Interviewer: The target is a CENP-V/GFA domain-containing protein from Alphaproteobacteria: MYNFHGSCHCGNLKVDYKTTIAAKDAAVRACQCSFCRKHDARAISDPAGTIEITARDPALLERYRFGIGVIDFLICRKCGVYVSAYTRHDDKAFANVMVNVLDERATFPQPNPVNLDGENKADKRQRHKNNWTPAILRGD

The starting minibinder is: MTEEERRVRAIMEQRLAKLEEFLKQAQTPVSKARLRRQLRAIRAFRAEGYPVDEKGRQRRILLLQ

The predicted pose of the binder on its target:
Amino acid sequence: MYNFHGSCHCGNLKVDYKTTIAAKDAAVRACQCSFCRKHDARAISDPAGTIEITARDPALLERYRFGIGVIDFLICRKCGVYVSAYTRHDDKAFANVMVNVLDERATFPQPNPVNLDGENKADKRQRHKNNWTPAILRGD
Amino acid sequence: MTEEERRVRAIMEQRLAKLEEFLKQAQTPVSKARLRRQLRAIRAFRAEGYPVDEKGRQRRILLLQ
Repeated sequence: MYNFHGSCHCGNLKVDYKTTIAAKDAAVRACQCSFCRKHDARAISDPAGTIEITARDPALLERYRFGIGVIDFLICRKCGVYVSAYTRHDDKAFANVMVNVLDERATFPQPNPVNLDGENKADKRQRHKNNWTPAILRGD
Repeated sequence: MTEEERRVRAIMEQRLAKLEEFLKQAQTPVSKARLRRQLRAIRAFRAEGYPVDEKGRQRRILLLQ
């Protein structure tokens, strides 16, 4: 198991990512939707891993939603940094993590662009359940 | 066959079976097209015998989104 750590700029939102995959082997994706392009987002996930997202002050956790509205885009209200996309389905939670915020970010490969426009809710939920990382979202 | 070759083959065959199942369940043209591209990639890799020295292809196949 490999462990990666990161945070937003002010430290309020922390991510702790455990994965079976070494950074050099990770398949980094750059979603081409308008939100992700504005953040230059570079995401990873591992369905065999775990991710813990912690808000030290829960009042500073923004859960931004758009489109179909099944994804919480987790942003720090204080510093504006986007750290993770998070969703719940069937009493389980799944997330990706932004390589952008990891301390080890420079060890990850270049991203592949991906376009998911046109997916419906059912197909999104299947993809999240199948490909994203089992997740815990914690208040500090 | 080496232990690494056996391990890679087992992981890739599991991934292939999952992708085939997801294609059966996919409802939208964009999801079907994405899954078909992923299936073409893994089937080509299988036809080459899942070469263990092609880590970039393994990575792209295992973590597709």

Designer: All structures and binding effects here are computed, and would need confirming by experiment.

Interviewer: The first round changes the binder's phenylalanine 22 to tryptophan, alanine 26 to glycine, glutamine 27 to lysine and leucine 63 to alanine. What happens?

Designer: Phe22 rests on target Gln126 and Asn130, Ala26 grazes Asp123 and Gln126, Gln27 hydrogen-bonds to Asn120 and Asp123, and Leu63 lies against Ile21 and Ala27. The set is predicted to destabilize the complex greatly, leaving no reliable pose. Trimming Leu63 may cost hydrophobic packing.

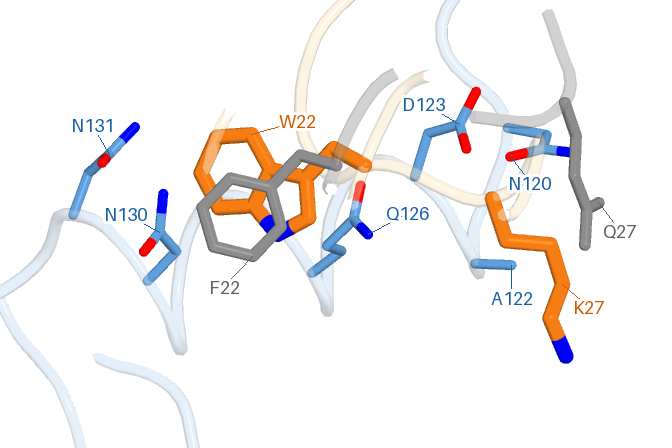
Phenylalanine 22 to tryptophan and glutamine 27 to lysine, overlaid on the parent's pose near target Asn120, Asp123 and Gln126, with old side chains gray, new ones orange and target residues blue. These views use one predicted model apiece and draw its polar contacts as dashes; the text goes by what most predictions agree on, which may be fewer bonds.

Interviewer: What about lysine 18 to leucine, glutamine 25 to leucine, threonine 28 to tyrosine and arginine 60 to glutamine?

Designer: Lys18 and Arg60 have no lasting contacts. Gln25 hydrogen-bonds to target Gln126, while Thr28 touches Glu119 and Asn120 and bonds to Asp123 through both backbone and side chain. A large destabilization is predicted, with no dependable placement. Tyrosine may be too long for threonine's niche.

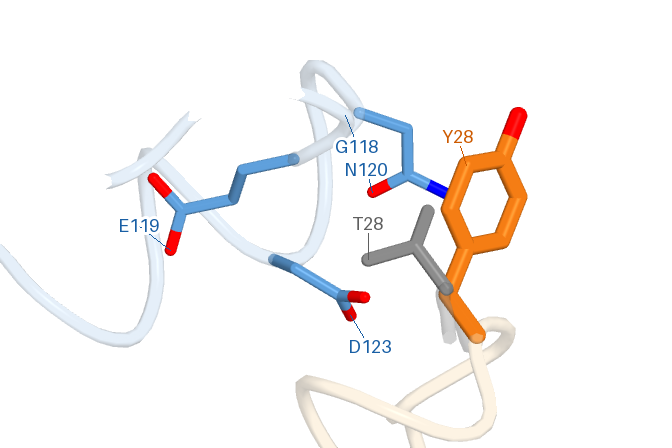
Threonine 28 to tyrosine, beside target Glu119, Asn120 and Asp123.

Interviewer: Arginine 15 to threonine, phenylalanine 22 to asparagine, glutamine 27 to serine and glutamine 65 to tryptophan?

Designer: Arg15 hydrogen-bonds to target Asn131, Gln65 leans on Arg29 and Asn131, and Phe22 and Gln27 hold the stretch from Asn120 to Asn130. This is predicted to destabilize the complex severely, and the pose is uncertain. The shorter side chains perhaps cannot reach their partners.

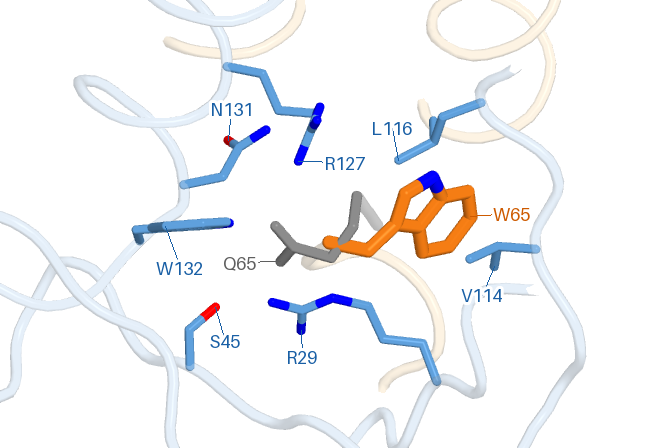
Glutamine 65 to tryptophan, near target Arg29 and Asn131.

Interviewer: Glutamine 25 to asparagine, glutamine 27 to methionine and leucine 63 to phenylalanine?

Designer: The glutamines bond to target Gln126, Asn120 and Asp123, and Leu63 covers Ile21 and Ala27. The mutations are predicted to destabilize the complex. No trustworthy pose emerges to show why.

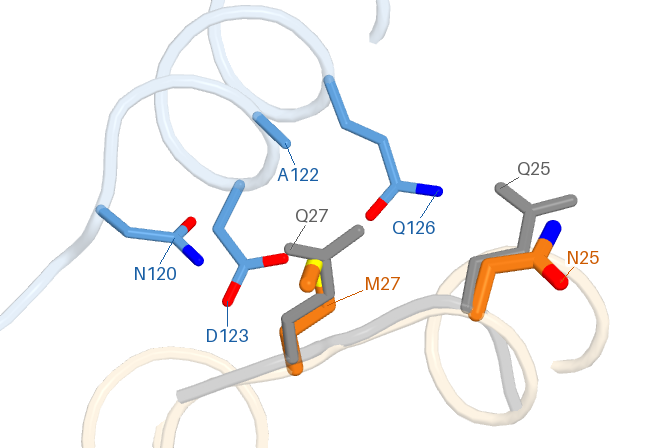
Glutamine 27 to methionine and glutamine 25 to asparagine, near target Asn120, Asp123 and Gln126.

Interviewer: Alanine 10 to arginine, phenylalanine 22 to tryptophan and lysine 55 to tyrosine?

Designer: Ala10 has no partner, Phe22 meets target Gln126 and Asn130, and Lys55 brushes Asp25. These are predicted to stabilize the complex, and become the parent. The binder shifts, and Trp22 also reaches target Arg127 and Asn131, so its broader ring may help. Arg10 and Tyr55 find no steady partners, but Lys18 now meets target Asn130 and Arg57 bonds to the Lys24 backbone.

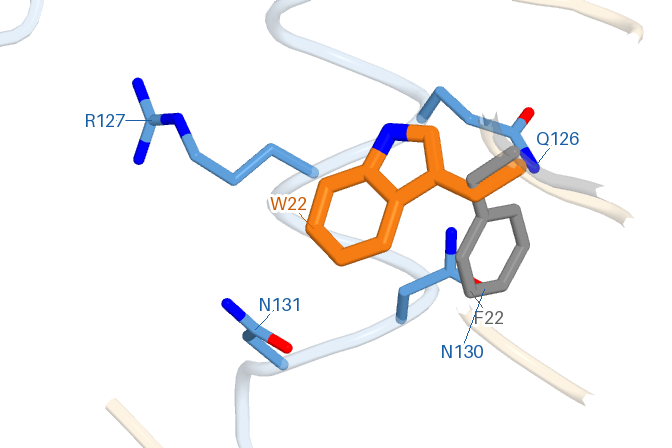
Phenylalanine 22 to tryptophan, with target Gln126, Arg127, Asn130 and Asn131.

Interviewer: Next, alanine 26 to asparagine, arginine 57 to tryptophan, isoleucine 61 to lysine and glutamine 65 to tryptophan?

Designer: Ala26 grazes target Asp123, Arg57 holds the Lys24 backbone, Ile61 sits on Asp25 and Ala27, and Gln65 contacts Ala27, Arg29 and Asn131. The complex is predicted to be strongly destabilized, without a clear pose. Disturbing so much of the third helix's grip is a plausible cause.

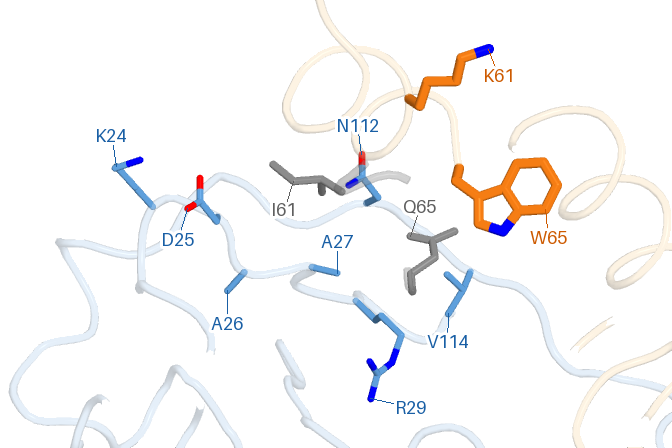
Glutamine 65 to tryptophan and isoleucine 61 to lysine, overlaid on the parent's pose near target Asp25, Ala27 and Arg29.

Interviewer: Arginine 15 to glutamine, tryptophan 22 to phenylalanine and valine 52 to proline?

Designer: Arg15 bonds to target Asn131, Trp22 spans Gln126, Arg127, Asn130 and Asn131, and Val52 makes no steady contact. The prediction is a large destabilization, with no reliable docking. This parent may depend on its hold around target Asn131.

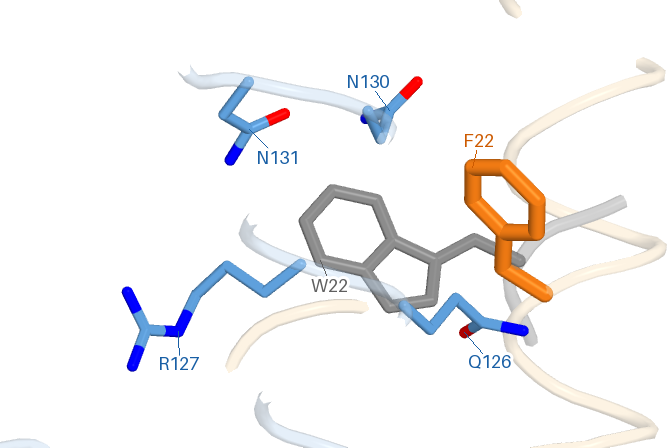
Tryptophan 22 to phenylalanine, by target Gln126, Arg127, Asn130 and Asn131.

Interviewer: And tryptophan 22 to phenylalanine with glutamine 58 to valine and arginine 59 to methionine?

Designer: Trp22 covers that same patch, while Gln58 and Arg59 have no stable partners. This is predicted to stabilize the complex greatly, and is carried forward. In a shifted pose, Met59 nestles against target Ile21 and Pro47, a nonpolar surface that should suit its flexible, oily side chain. Phe22 contacts target Gln126 and Asn130, and Val58 stays free. Ile11 gains target Ala48 and Arg15 bonds to Asn130, while the contacts of Lys18 and Arg57 lapse. Since Phe22 appears in the previous round too, Met59 is the likelier contributor, though it is not isolated.

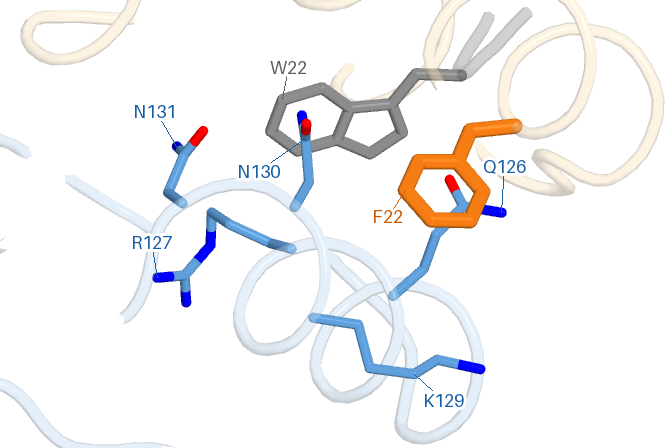
Tryptophan 22 to phenylalanine, near target Gln126 and Asn130.

Interviewer: Threonine 2 to serine, arginine 15 to glutamine, phenylalanine 22 to glycine and valine 52 to proline?

Designer: Thr2 and Val52 lack contacts, Arg15 bonds to target Asn130, and Phe22 touches Gln126 and Asn130. The combination is predicted to stabilize the complex, giving a new parent. Gln15 lies against target Pro47 and bonds to Asn131 and the Asn130 backbone, plausibly because its amide both donates and accepts hydrogen bonds. Gly22 hardly touches, but Lys18 regains target Asn130, while Gln38 loses its bonds there. Gln15 and Pro52 also appear in a destabilized variant, so context evidently matters.

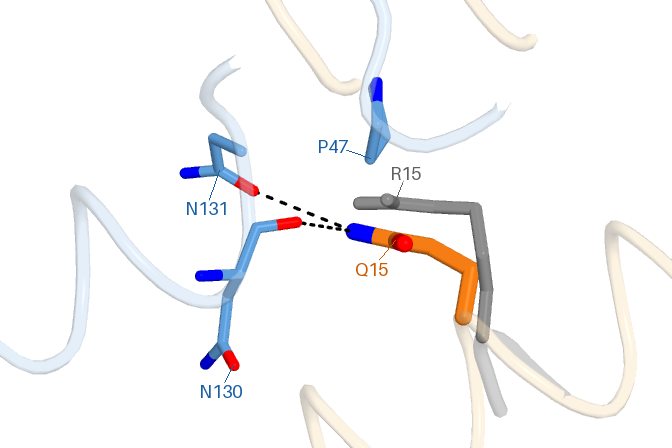
Arginine 15 to glutamine, with target Pro47, Asn130 and Asn131.

Interviewer: Arginine 7 to isoleucine, glutamine 15 to lysine, alanine 26 to tryptophan and serine 31 to glutamate?

Designer: Arg7 skims target Met1 and Thr20, Gln15 bridges Pro47, Asn130 and Asn131, Ala26 grazes Asp123, and Ser31 hydrogen-bonds to it. These are predicted to destabilize the complex sharply. The pose moves: Ile7 finds target Ala48 and Lys15 keeps the bonds but loses Pro47, while Trp26 and Glu31 touch nothing steadily. Target Asp123 probably repels the glutamate.

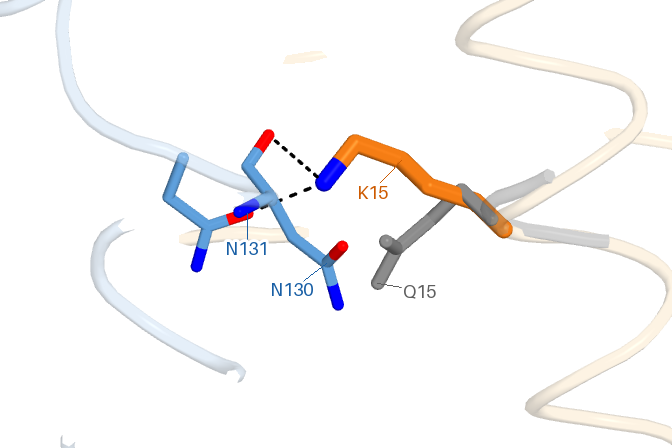
Glutamine 15 to lysine near target Asn130 and Asn131, with the parent overlaid on the new pose.

Interviewer: Arginine 7 to histidine, alanine 26 to aspartate and glutamine 27 to arginine?

Designer: Arg7 and Ala26 touch only lightly, and Gln27 bonds to target Asn120 and Asp123. Strong destabilization is predicted. Arg27 forms a salt bridge with target Asp123 and bonds to Ala122 and Gln126, but gives up Asn120, and Gln15, Lys18 and Thr28 all lose contacts. Asp26 may also sit too near the acidic target Asp123.

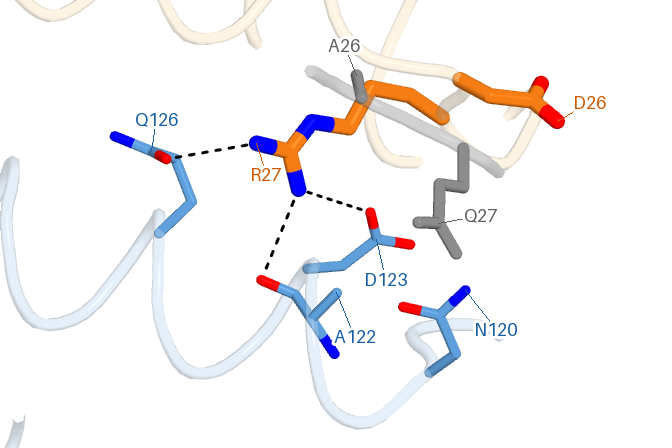
Glutamine 27 to arginine and alanine 26 to aspartate, around target Asn120, Asp123 and Gln126.

Interviewer: Leucine 19 to tyrosine, alanine 26 to arginine, glutamine 27 to leucine and arginine 60 to alanine?

Designer: Leu19 brushes target Asn131, Ala26 and Gln27 adjoin Asp123, and Arg60 now lies along Asp25 to Ala27 and bonds to Asn112. Predicted stability is essentially unchanged, so the parent stays. Tyr19 bonds to target Asn131 and Leu27 rests on Ala122 and Gln126, perhaps offsetting the lost contacts of Gln27 and Arg60.

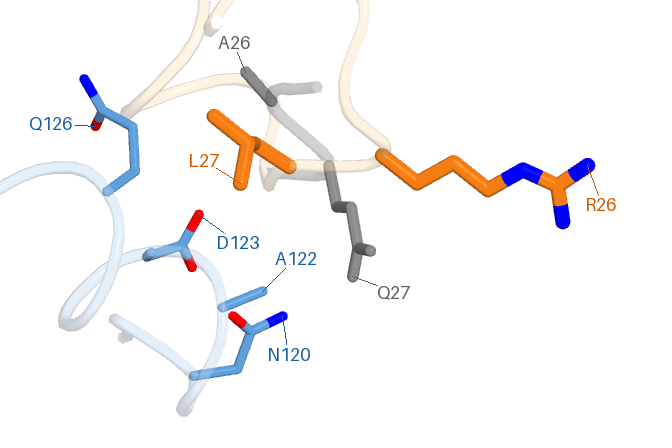
Glutamine 27 to leucine and alanine 26 to arginine, near target Ala122, Asp123 and Gln126.

Interviewer: Glutamine 25 to leucine, glycine 56 to leucine and leucine 63 to phenylalanine?

Designer: Gln25 skims target Asp123 and Gly56 skims Asp25. Leu63 sits against target Pro47 and Asn131, its backbone bonded to Arg29. The set is predicted to destabilize the complex heavily. Leu56 reaches target Ile21 and Asp25, but Phe63 loses the Arg29 bond and Arg60 loses its packing. Added bulk may pry the third helix away.

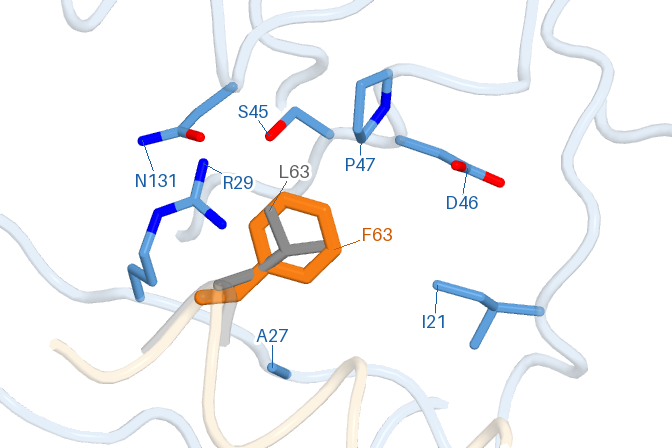
Leucine 63 to phenylalanine, among target Arg29, Pro47 and Asn131.

Interviewer: Threonine 28 to valine, tyrosine 55 to methionine and leucine 64 to lysine?

Designer: Thr28 bonds to target Asp123, Tyr55 now bonds to Thr20, and Leu64 rests on Ala27 and Asn112. The complex is predicted to be far less stable, with no credible pose. Valine resembles threonine in shape, but it and methionine both lack the hydroxyls that likely made those bonds.

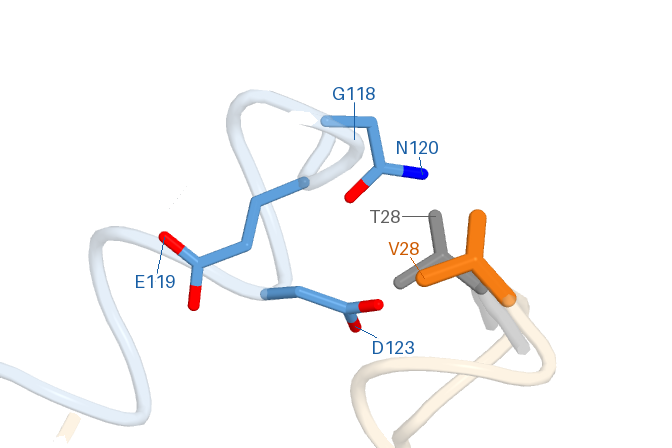
Threonine 28 to valine, overlaid on the parent's pose by target Glu119, Asn120 and Asp123.

Interviewer: Arginine 7 to tyrosine, isoleucine 11 to serine and leucine 19 to asparagine?

Designer: Ile11 presses on target Ala48, while Arg7 and Leu19 only graze the surface. They are predicted to destabilize the complex substantially. Tyr7 gains target Thr20, but Ser11 scarcely reaches Ala48 and Asn19 remains peripheral. Losing hydrophobic side chains may weaken both the interface and the binder's own packing.

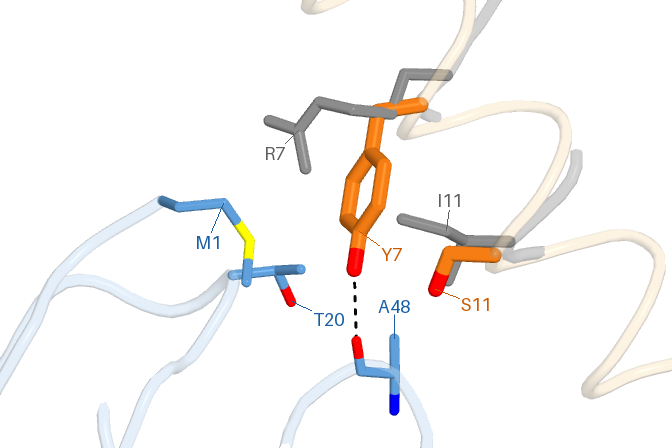
Arginine 7 to tyrosine and isoleucine 11 to serine, near target Met1, Thr20 and Ala48.

Interviewer: Lysine 18 to glutamate, glutamine 25 to alanine and leucine 63 to glutamine?

Designer: Lys18 holds target Asn130, Gln25 brushes Asp123, and Leu63 contacts Arg29, Pro47 and Asn131. This is predicted to destabilize the complex. Gln63 bonds to target Arg29, Ser45 and Asn131 but leaves Pro47. Glu18 keeps only its backbone bond, and Gln15 loses its hydrogen bonds. The new polar contacts apparently do not repay those losses.

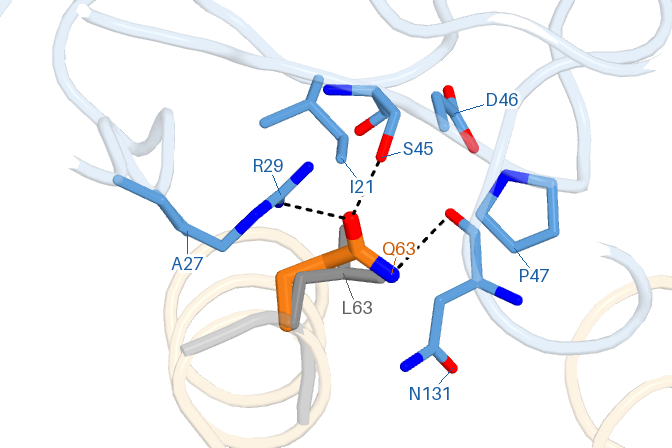
Leucine 63 to glutamine, with target Arg29, Ser45, Pro47 and Asn131.

Interviewer: Threonine 28 to tyrosine, valine 30 to asparagine, tyrosine 55 to glutamate and glycine 56 to methionine?

Designer: Thr28 and Val30 cover the target's Gly118 to Asn120 loop, Tyr55 holds Thr20, and Gly56 grazes Asp25. A large destabilization is predicted, and the binder has no well-defined position. Disrupting separate anchors at once may explain it.

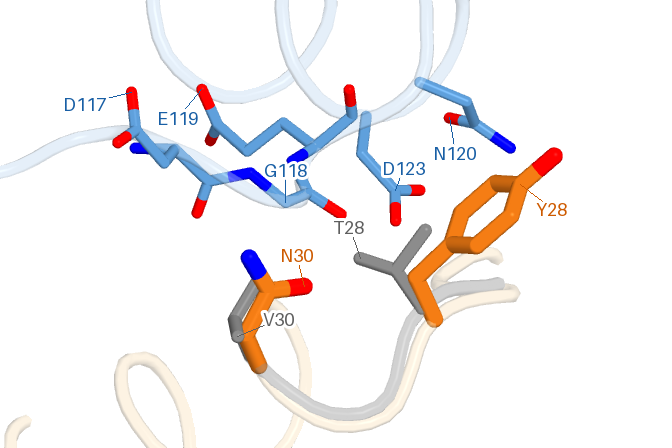
Threonine 28 to tyrosine and valine 30 to asparagine, overlaid on the parent's pose near target Gly118, Glu119 and Asp123.

Interviewer: Which design comes out best?

Designer: The parent from round nine, predicted to form a far more stable complex than the starting design, with a confidently modelled interface: MSEEERRVRRIMEQQLAKLEEGLKQAQTPVSKARLRRQLRAIRAFRAEGYPPDEYGRVMRILLLQ

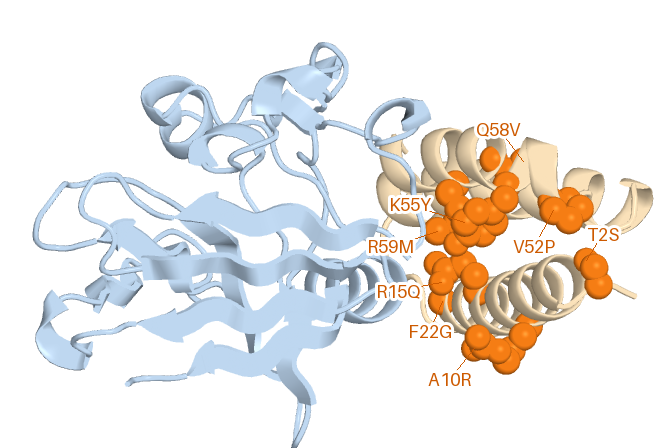
The final complex, with the target pale blue, the binder pale orange and side chains that differ from the start as orange spheres.

Interviewer: So what does this target want from a binder?

Designer: Mutations come in groups, so single assignments are inferences. The predictions favor small hydroxyl side chains, Thr28 and Ser31, against target Asp123, with Val30 on the neighbouring loop and Arg34 paired with target Glu119. They favor aliphatic Ile11, Met59, Leu63 and Leu64 over target Ala48, Ile21, Pro47 and Ala27, and Tyr55 at target Thr20. Target Asn130 and Asn131 suit the hydrogen bonding of Gln15 and Lys18. Position 22 need not be aromatic, and Gln27 and Arg60 appear replaceable with compensation. The predictions argue against replacing Thr28 or Leu63, adding bulk at 56, shrinking Ile11, or putting acids near target Asp123.